Mutational analysis of an antibody Fv designed against a PTS system protein

The target is a PTS system protein from the Terrabacteria group, or possibly one domain of it.

Target sequence: MKILAVCGMGLGSGLLLRMQAEKALKQLGVQADVEVSDMGSARALSATADLIITSEELAQQLGNVKPRVVTITNFVNLAEMVAKLEEALKDR

Starting Fv, numbered sequentially along its heavy (H:) and light (L:) chains: VH: EVQLVESGGGLVQPGGSLRLSCAASGFTSNSYPMNWVRQAPGKGLEWVGQILSKYISYTTHYAESVKGRFTISRDDSKNSLYLQMNSLKTEDTAVYYCAREDPADGGLEYWGQGTTVTVSS VL: DIVMTQTPLSLSVTPGQPASISCKSSQSLDPDIVAALNNWVLQKPGQSPQRLIYEASKRASGVPDRFSGSGSGTDFTLKISRVEAEDVGVYYCMQIFGTLTFGQGTKLEIK

Computed backbone of the complex, before any changes:
């Protein structure tokens, strides 16, 4: 499973998004590769991704893409990431 | 090859204004957060502010010491970053660097050579 | 506001000897977030700054393996196993979160 973390908020936000997703996946017992992407590359990379995690603002700009898009409000809130990834992955 | 070249530094009186430029090459600048960092003579590094990519509407953030006086802008068609400095003070005297942020880790991966601003009467 | 405290502020080292620089972040976030957002920057004499270490312990491209970074919680260390003449300069720790905060710098000189 490949998860695309789309960020452009600067100052470590992409790293935070990846770290929190990796922690949440470990807690959920799910194996996935998390890759950080900027918006310039995100649409192209989405073609091979199973899931996208990003902010609401970037999700709106990304528009329609193949994988499900999960929006995260607070990148340092692990409980939010766990809950949203669990919901997004339960169809599996 | 990624390069960043600052220009527009010079001597200016307190209360004056100056506009710095940073010319980028070797990458498409519109996808990267860009930062200004300064260094007063004989002092350490101080972050000035950043401008985010076009995908976040070029949102800017500033250090408290410059907020309201400095404005960061960019022109992606020219691959260029700007720092407009108004109401200059003697404590703004420094070498000014532009730096490209690595979006994956948030660190400042590439730095320019700097341009010198001297605020003196 | 975040404060980054470096010790020592000046270091004089005989070539071939080890060096160690400490940095403490006042950041109150989860320790592994603080560690991931910690960097080291080197400014050699007459040059612009360059990235040395990121994510507390990862060497930037082109950085020799005699440089190593480590950190636990809010305490970070940069070590040089054997100092060479080209290592002279000012070393800054840097903390990222919403803003960028630099330590005061540690000047390394050859004795």
């Amino acid at each position: 499973m490949k998860i695309l973390a789309v960020c452009g908020m600067g100052l470590g936000s992409g790293l935070l998004l990846r770290m929190q997703a990796e922690k949440a996946l470990k807690q959920l017992g799910v194996q996935a590769d998390v890759e950080v992407s900027d918006m310039g590359s995100a649409r192209a990379l989405s073609a091979t991704a199973d899931l996208i995690i990003t902010s609401e603002e970037l999700a709106q700009q990304l528009g329609n893409v193949k994988p499900r898009v999960v929006t995260i409000t607070n990148f340092v809130n692990l409980a939010e990431m766990v809950a949203k990834l669990e919901e997004a992955l339960k169809d599996r | 090859e990624v390069q960043l070249v600052e220009s527009g530094g010079g001597l200016v009186q307190p209360g004056g204004s100056l506009r710095l430029s940073c010319a980028a090459s070797g990458f498409t600048s519109n996808s990267y957060p860009m930062n200004w960092v300064r260094q007063a003579p004989g002092k350490g590094l101080e972050w000035v502010g950043q401008i985010l990519s076009k995908y976040i509407s070029y949102t800017t953030h500033y250090a408290e010491s410059v907020k309201g006086r400095f404005t960061i802008s960019r022109d992606d068609s020219k691959n260029s970053l700007y720092l407009q400095m108004n109401s200059l003070k003697t404590e703004d005297t420094a070498v000014y660097y532009c730096a490209r942020e690595d979006p994956a880790d948030g660190g400042l991966e590439y730095w320019g050579q700097g341009t010198t601003v001297t605020v003196s009467s | 506001d975040i404060v980054m405290t470096q010790t020592p502020l000046s270091l004089s080292v005989t070539p071939g000897q080890p060096a160690s620089i400490s940095c403490k972040s006042s950041q109150s976030l989860d320790p592994d977030i603080v560690a991931a957002l910690n960097n080291w920057v080197l400014q050699k004499p007459g040059q612009s700054p360059q990235r040395l270490i990121y994510e507390a312990s990862k060497r930037a491209s082109g950085v020799p393996d005699r440089f190593s970074g480590s950190g636990s919680g809010t305490d970070f260390t940069l070590k040089i196993s054997r100092v060479e003449a080209e290592d002279v300069g000012v070393y800054y720790c840097m903390q990222i979160f919403g803003t960028l905060t630099f330590g005061q710098g540690t000047k390394l000189e050859i004795k």

All structures and binding outcomes described here are computational predictions, not measurements.

1. The first variant, G to D at position H:106 in CDR-H3, ranks about level with the starting design, which remains the parent sequence. The glycine only grazes target L11 and G12, whereas the aspartate lies against G10 and G12 and hydrogen-bonds to the backbone of G12, S13 and G14. H:E101, however, stops packing against target G10 and L11, and H:A104 loses its backbone hydrogen bond to target L15, so gains and losses may cancel.

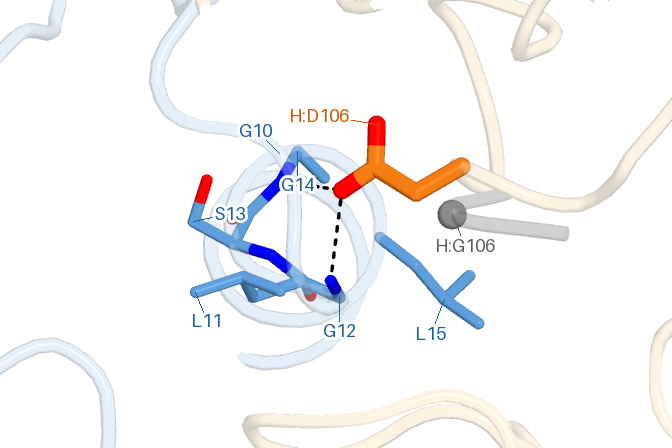
G to D at position H:106, with the old side chain in gray, the new one in orange and target residues G10 to L15 in blue. Throughout, dashed lines are the polar contacts of just the one model drawn; the description keeps to bonds found in a majority of the models.

2. Changing L to M at position H:108 in CDR-H3 gives a better predicted binder, which becomes the parent sequence. The leucine has no lasting contact with the target, and the more flexible methionine only just reaches target L11. Since the backbone hydrogen bond between H:A104 and target L15 is also lost, the contacts do not explain the gain.

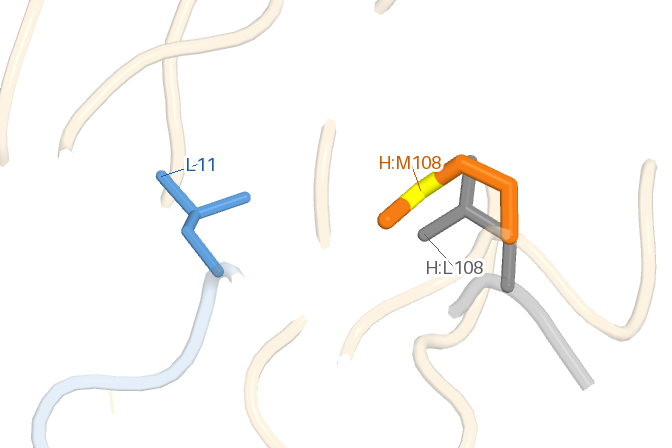
L to M at position H:108, shown with target L11.

3. This variant combines Y to V at position H:32 (CDR-H1), E to L at position H:109 (CDR-H3) and G to L at position L:98 (CDR-L3). It ranks higher, and all three mutations are carried forward. H:L109 meets target L11, a nonpolar partner that the glutamate did not engage. L:L98 rests on target G10 and forms a backbone hydrogen bond with L11, which the glycine merely brushed. H:V32 is scarcely more involved than the tyrosine, but nearby H:S29 and H:S31 now engage target D38. These gains may outweigh the contacts lost by H:Q50 and H:E101, although no single mutation can be credited.

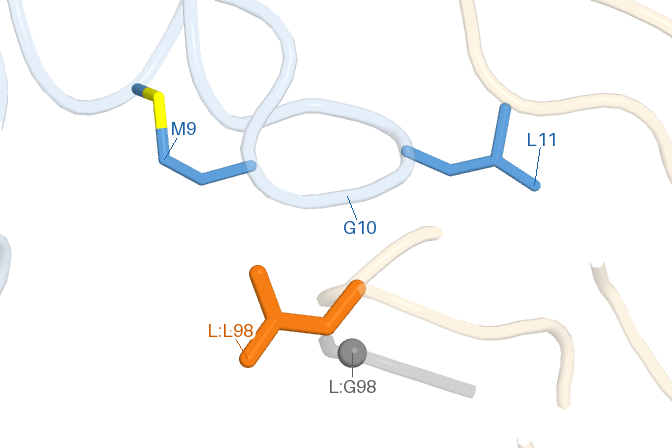
G to L at position L:98, shown with target M9, G10 and L11.

4. The mutation V to N at position L:34 in CDR-L1 is predicted to be harmless but brings no gain, and it is not kept. Neither side chain holds a contact with the target, which probably explains why a polar amide can replace a nonpolar group. The salt bridge between L:E55 and target R18 disappears without evident cost.

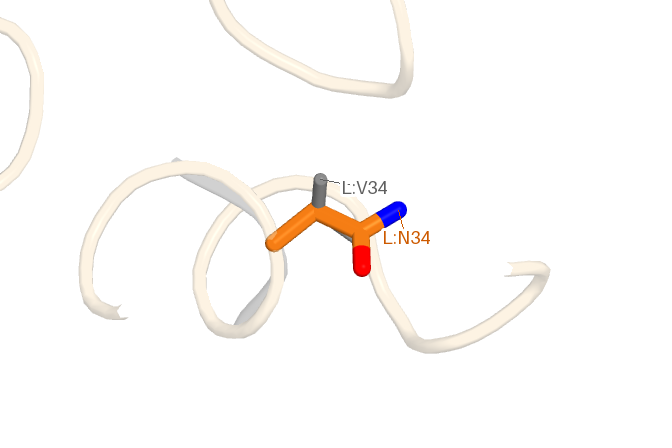
V to N at position L:34, with no target residue near enough to be drawn.

5. Together, P to Y at position H:33 (CDR-H1), L to M at position H:52 (CDR-H2) and L to I at position L:98 make a poorer predicted binder, so the parent sequence stands. The tyrosine trades proline's contact with target G10 for packing and a hydrogen bond at G8. H:M52 still meets target M9, while L:I98 keeps the backbone bond to target L11 but leaves G10. Looser packing on this glycine-rich loop, including lost contact between H:N35 and target L11, may be responsible.

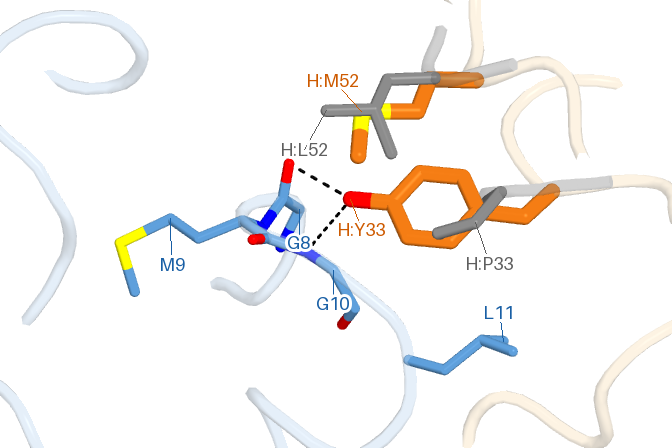
P to Y at position H:33 and L to M at position H:52, shown with target G8 to L11.

6. A variant with P to A at position H:33, plus I to N at position H:56 and S to G at position H:57 in CDR-H2, ranks lower and is discarded. The alanine hardly reaches target G10, and H:G57 adds only a glancing contact with target E57. H:N56 hydrogen-bonds to the backbone of target G8 but gives up isoleucine's packing against M9 and L58. A polar bond may be poor compensation for nonpolar contact here, though the mutations' effects cannot be separated.

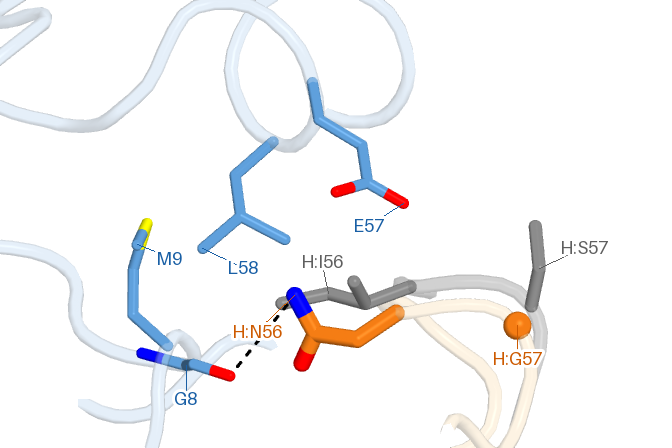
I to N at position H:56 and S to G at position H:57, shown with target G8, M9, E57 and L58.

7. The mutation G to P at position H:106 is predicted to be helpful and enters the parent sequence. Where the glycine has no stable contact, the proline ring sits against target L15 and R18 in a helix and V36 in a strand. Proline also restricts the backbone and may steady CDR-H3. Since aspartate brought no gain here in an earlier parent sequence, the benefit plausibly comes from nonpolar packing or rigidity rather than from size alone.

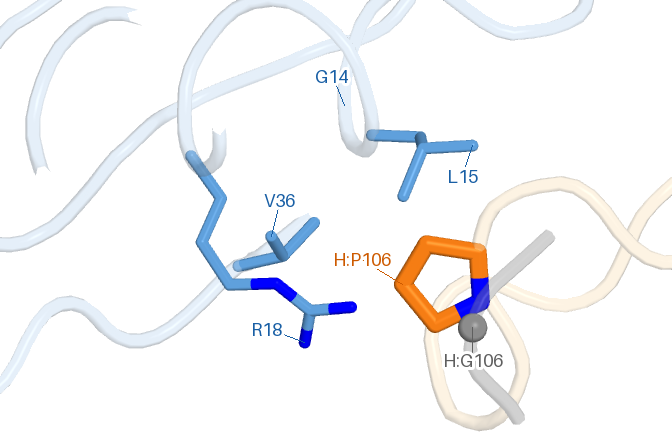
G to P at position H:106, shown with target G14, L15, R18 and V36.

8. With F to G at position L:97 in CDR-L3, the Fv is expected to be a weaker binder, and the phenylalanine is retained. Its ring covers target L16 and V76, whereas glycine only skims L11. The neighbours suffer too, as L:I96 loses its packing against target L11 and L:L98 its backbone bond to that residue. The aromatic side chain therefore seems both to bury a hydrophobic patch and to hold its loop in place.

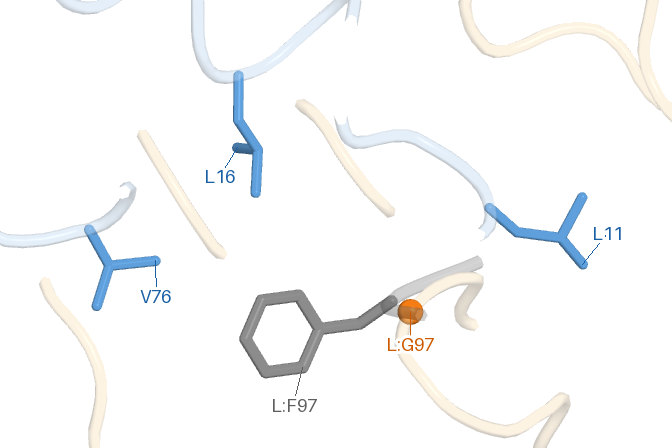
F to G at position L:97, shown with target L11, L16 and V76.

9. Combining P to A at position H:33, G to S at position H:107 (CDR-H3) and L to G at position L:98 yields a variant that ranks lower and is set aside. The proline now spans target G8 and G10, but alanine reaches only G10. H:S107 loses glycine's faint contact with target L15, and L:G98 preserves the backbone bond to target L11. These modest changes do not single out a cause.

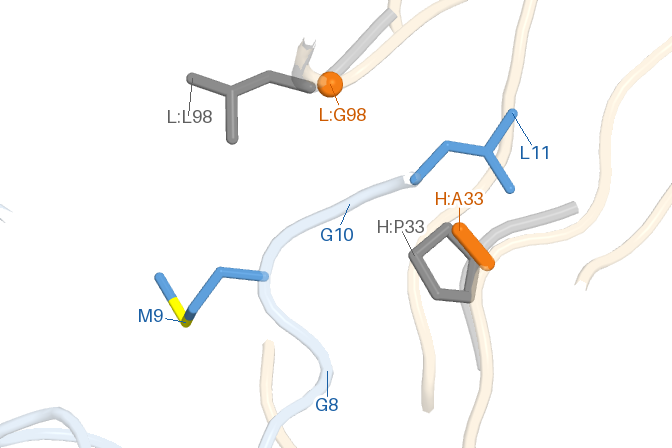
P to A at position H:33 and L to G at position L:98, shown with target G8 to L11.

10. On its own, L to G at position L:98 leaves the ranking essentially unchanged, and the parent sequence keeps its leucine. Both residues make the hydrogen bond to target L11, which runs between backbones and needs no side chain. The decline in the previous variant thus more likely arises from H:33, H:107 or the combination.

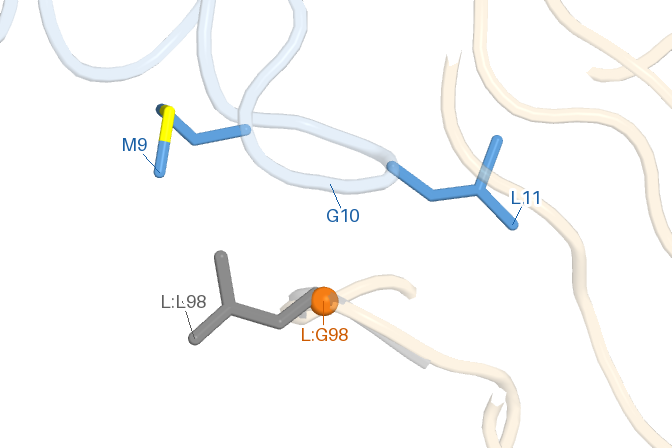
L to G at position L:98, shown with target M9, G10 and L11.

11. The mutation P to L at position H:33 is predicted to be neutral and is not adopted. Leucine preserves proline's contacts with target G8 and G10 and extends to L11, but H:L109 loses its own contact with that residue. Given that alanine and tyrosine appear only in lower-ranking combinations, a medium-sized aliphatic side chain may fit this site best.

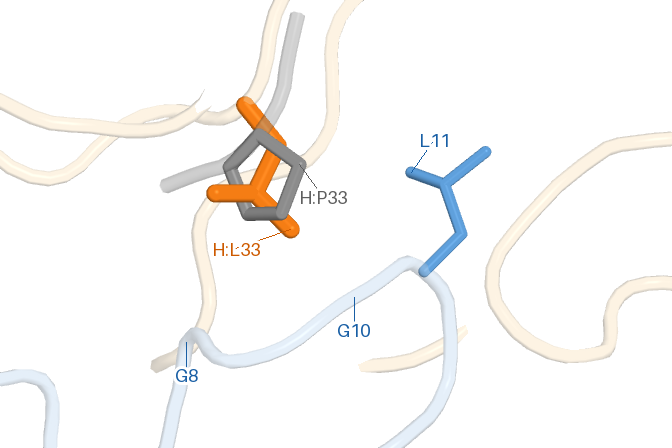
P to L at position H:33, shown with target G8, G10 and L11.

12. The variant carrying N to G at position H:35 (CDR-H1), I to N at position H:56 and L to K at position L:37 (CDR-L1) is a far poorer predicted binder and is dropped. H:G35 all but loses the packing on target L11, H:N56 leaves target M9 and L58 for G8, and the charged L:K37 fails to replace leucine against target L16. Salt bridges form from L:D30 to target K23 and from L:E55 to target R18, but apparently cannot offset packing lost across both chains.

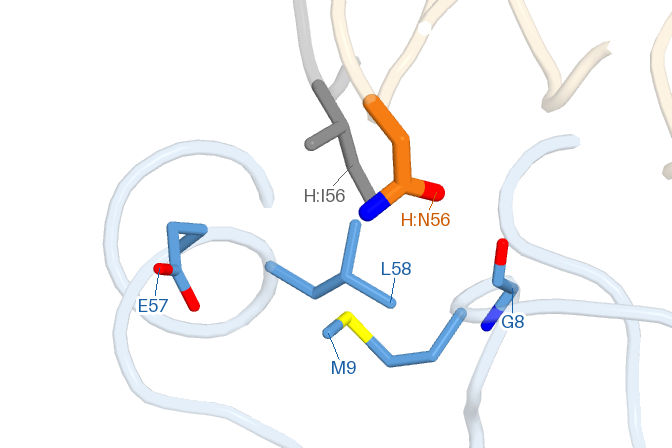
I to N at position H:56, shown with target G8, M9, E57 and L58.

13. With S to N at position H:29 (CDR-H1), N to L at position H:35 and L to N at position H:52, the design ranks far lower, and the parent sequence is unchanged. H:N29 keeps the hydrogen bond to target D38, and H:L35 still meets target L11. The clearest difference is that polar H:N52 abandons target M9, while H:P33, H:I56 and H:L109 lose contact with target G8, L58 and L11, respectively. This suggests a general loosening that cannot be assigned to one mutation.

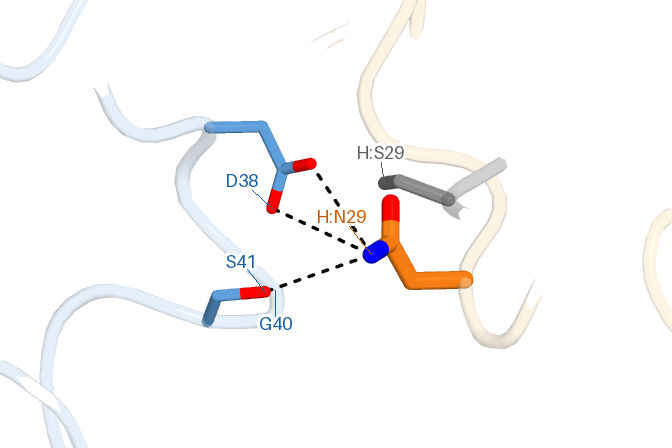
S to N at position H:29, shown with target D38, G40 and S41.

14. Changing I to L at position H:56 is expected to give a stronger binder, and this variant becomes the parent sequence. Leucine retains isoleucine's contacts with target M9 and L58 and adds G8 and E57. The two side chains are equal in size and similarly nonpolar, so the gain probably reflects shape: branching farther from the backbone may fit better between the target's loop and helix.

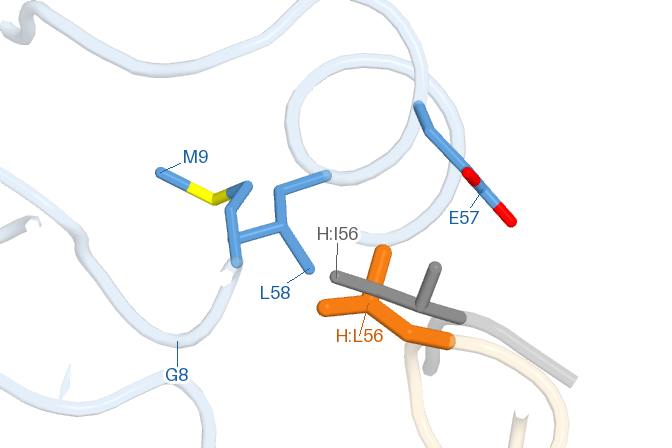
I to L at position H:56, shown with target G8, M9, E57 and L58.

15. Repeated in the current parent sequence, V to N at position L:34 again makes no appreciable difference to the ranking and is not retained. As before, neither residue stays in contact with the target, consistent with a position outside the binding surface.

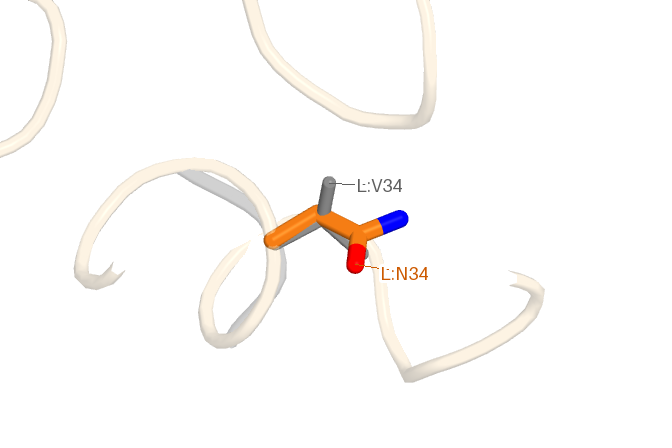
V to N at position L:34, with no target residue within drawing range.

16. The mutation Y to W at position H:55 in CDR-H2 is predicted to be neither helpful nor harmful, so the tyrosine stays. Both rings lie against target M39. The larger tryptophan also reaches target Q61, but H:P103 loses contact with target S37, which may offset the addition.

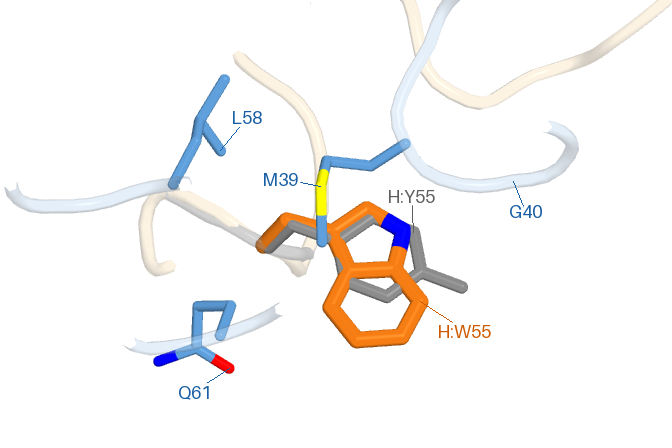
Y to W at position H:55, shown with target M39, G40, L58 and Q61.

The best design overall is variant 14, which ranks far higher than the starting Fv and has a confidently predicted interface. Its new residues are H:V32, H:L56, H:P106, H:M108, H:L109 and L:L98.

Final sequence: VH: EVQLVESGGGLVQPGGSLRLSCAASGFTSNSVPMNWVRQAPGKGLEWVGQILSKYLSYTTHYAESVKGRFTISRDDSKNSLYLQMNSLKTEDTAVYYCAREDPADPGMLYWGQGTTVTVSS VL: DIVMTQTPLSLSVTPGQPASISCKSSQSLDPDIVAALNNWVLQKPGQSPQRLIYEASKRASGVPDRFSGSGSGTDFTLKISRVEAEDVGVYYCMQIFLTLTFGQGTKLEIK

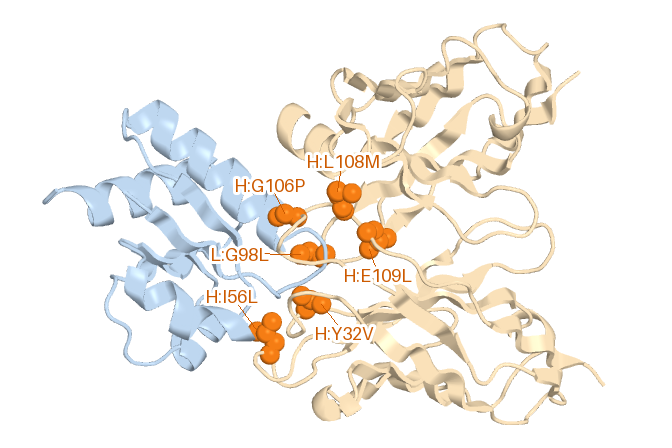
The whole final complex, with the target in pale blue, the binder in pale orange and side chains that differ from the start as orange spheres.

The predictions favor a binder that surrounds the target's G8 to G12 loop with closely fitting, mostly nonpolar side chains. Target L11 is central, enclosed by H:N35, H:E101, H:L109, L:I96 and L:L100, with a backbone hydrogen bond from L:98 that either leucine or glycine can supply. Proline or leucine at H:33 covers target G8 and G10. Leucines at H:52 and H:56 hold target M9, and the latter also reaches E57 and L58.

Around this core, the predictions favor proline at H:106 against target L15 and V36, phenylalanine at L:97 against target L16 and V76, and methionine at H:108 for reasons that remain unclear. L:L37 adds packing on target L16, and either tyrosine or tryptophan at H:55 serves for target M39. Polar contacts complete the site, with the CDR-H1 backbone bonding to target D38 and L:D32 pairing with target K23.

The clearest change to avoid is removing the aromatic side chain at L:97. Polar or charged residues at H:52, H:56 and L:37, alanine or tyrosine at H:33, and replacements of H:N35 also appear unfavorable, although that evidence comes only from combined mutations. In these variants, added hydrogen bonds and salt bridges are not predicted to make up for lost hydrophobic packing.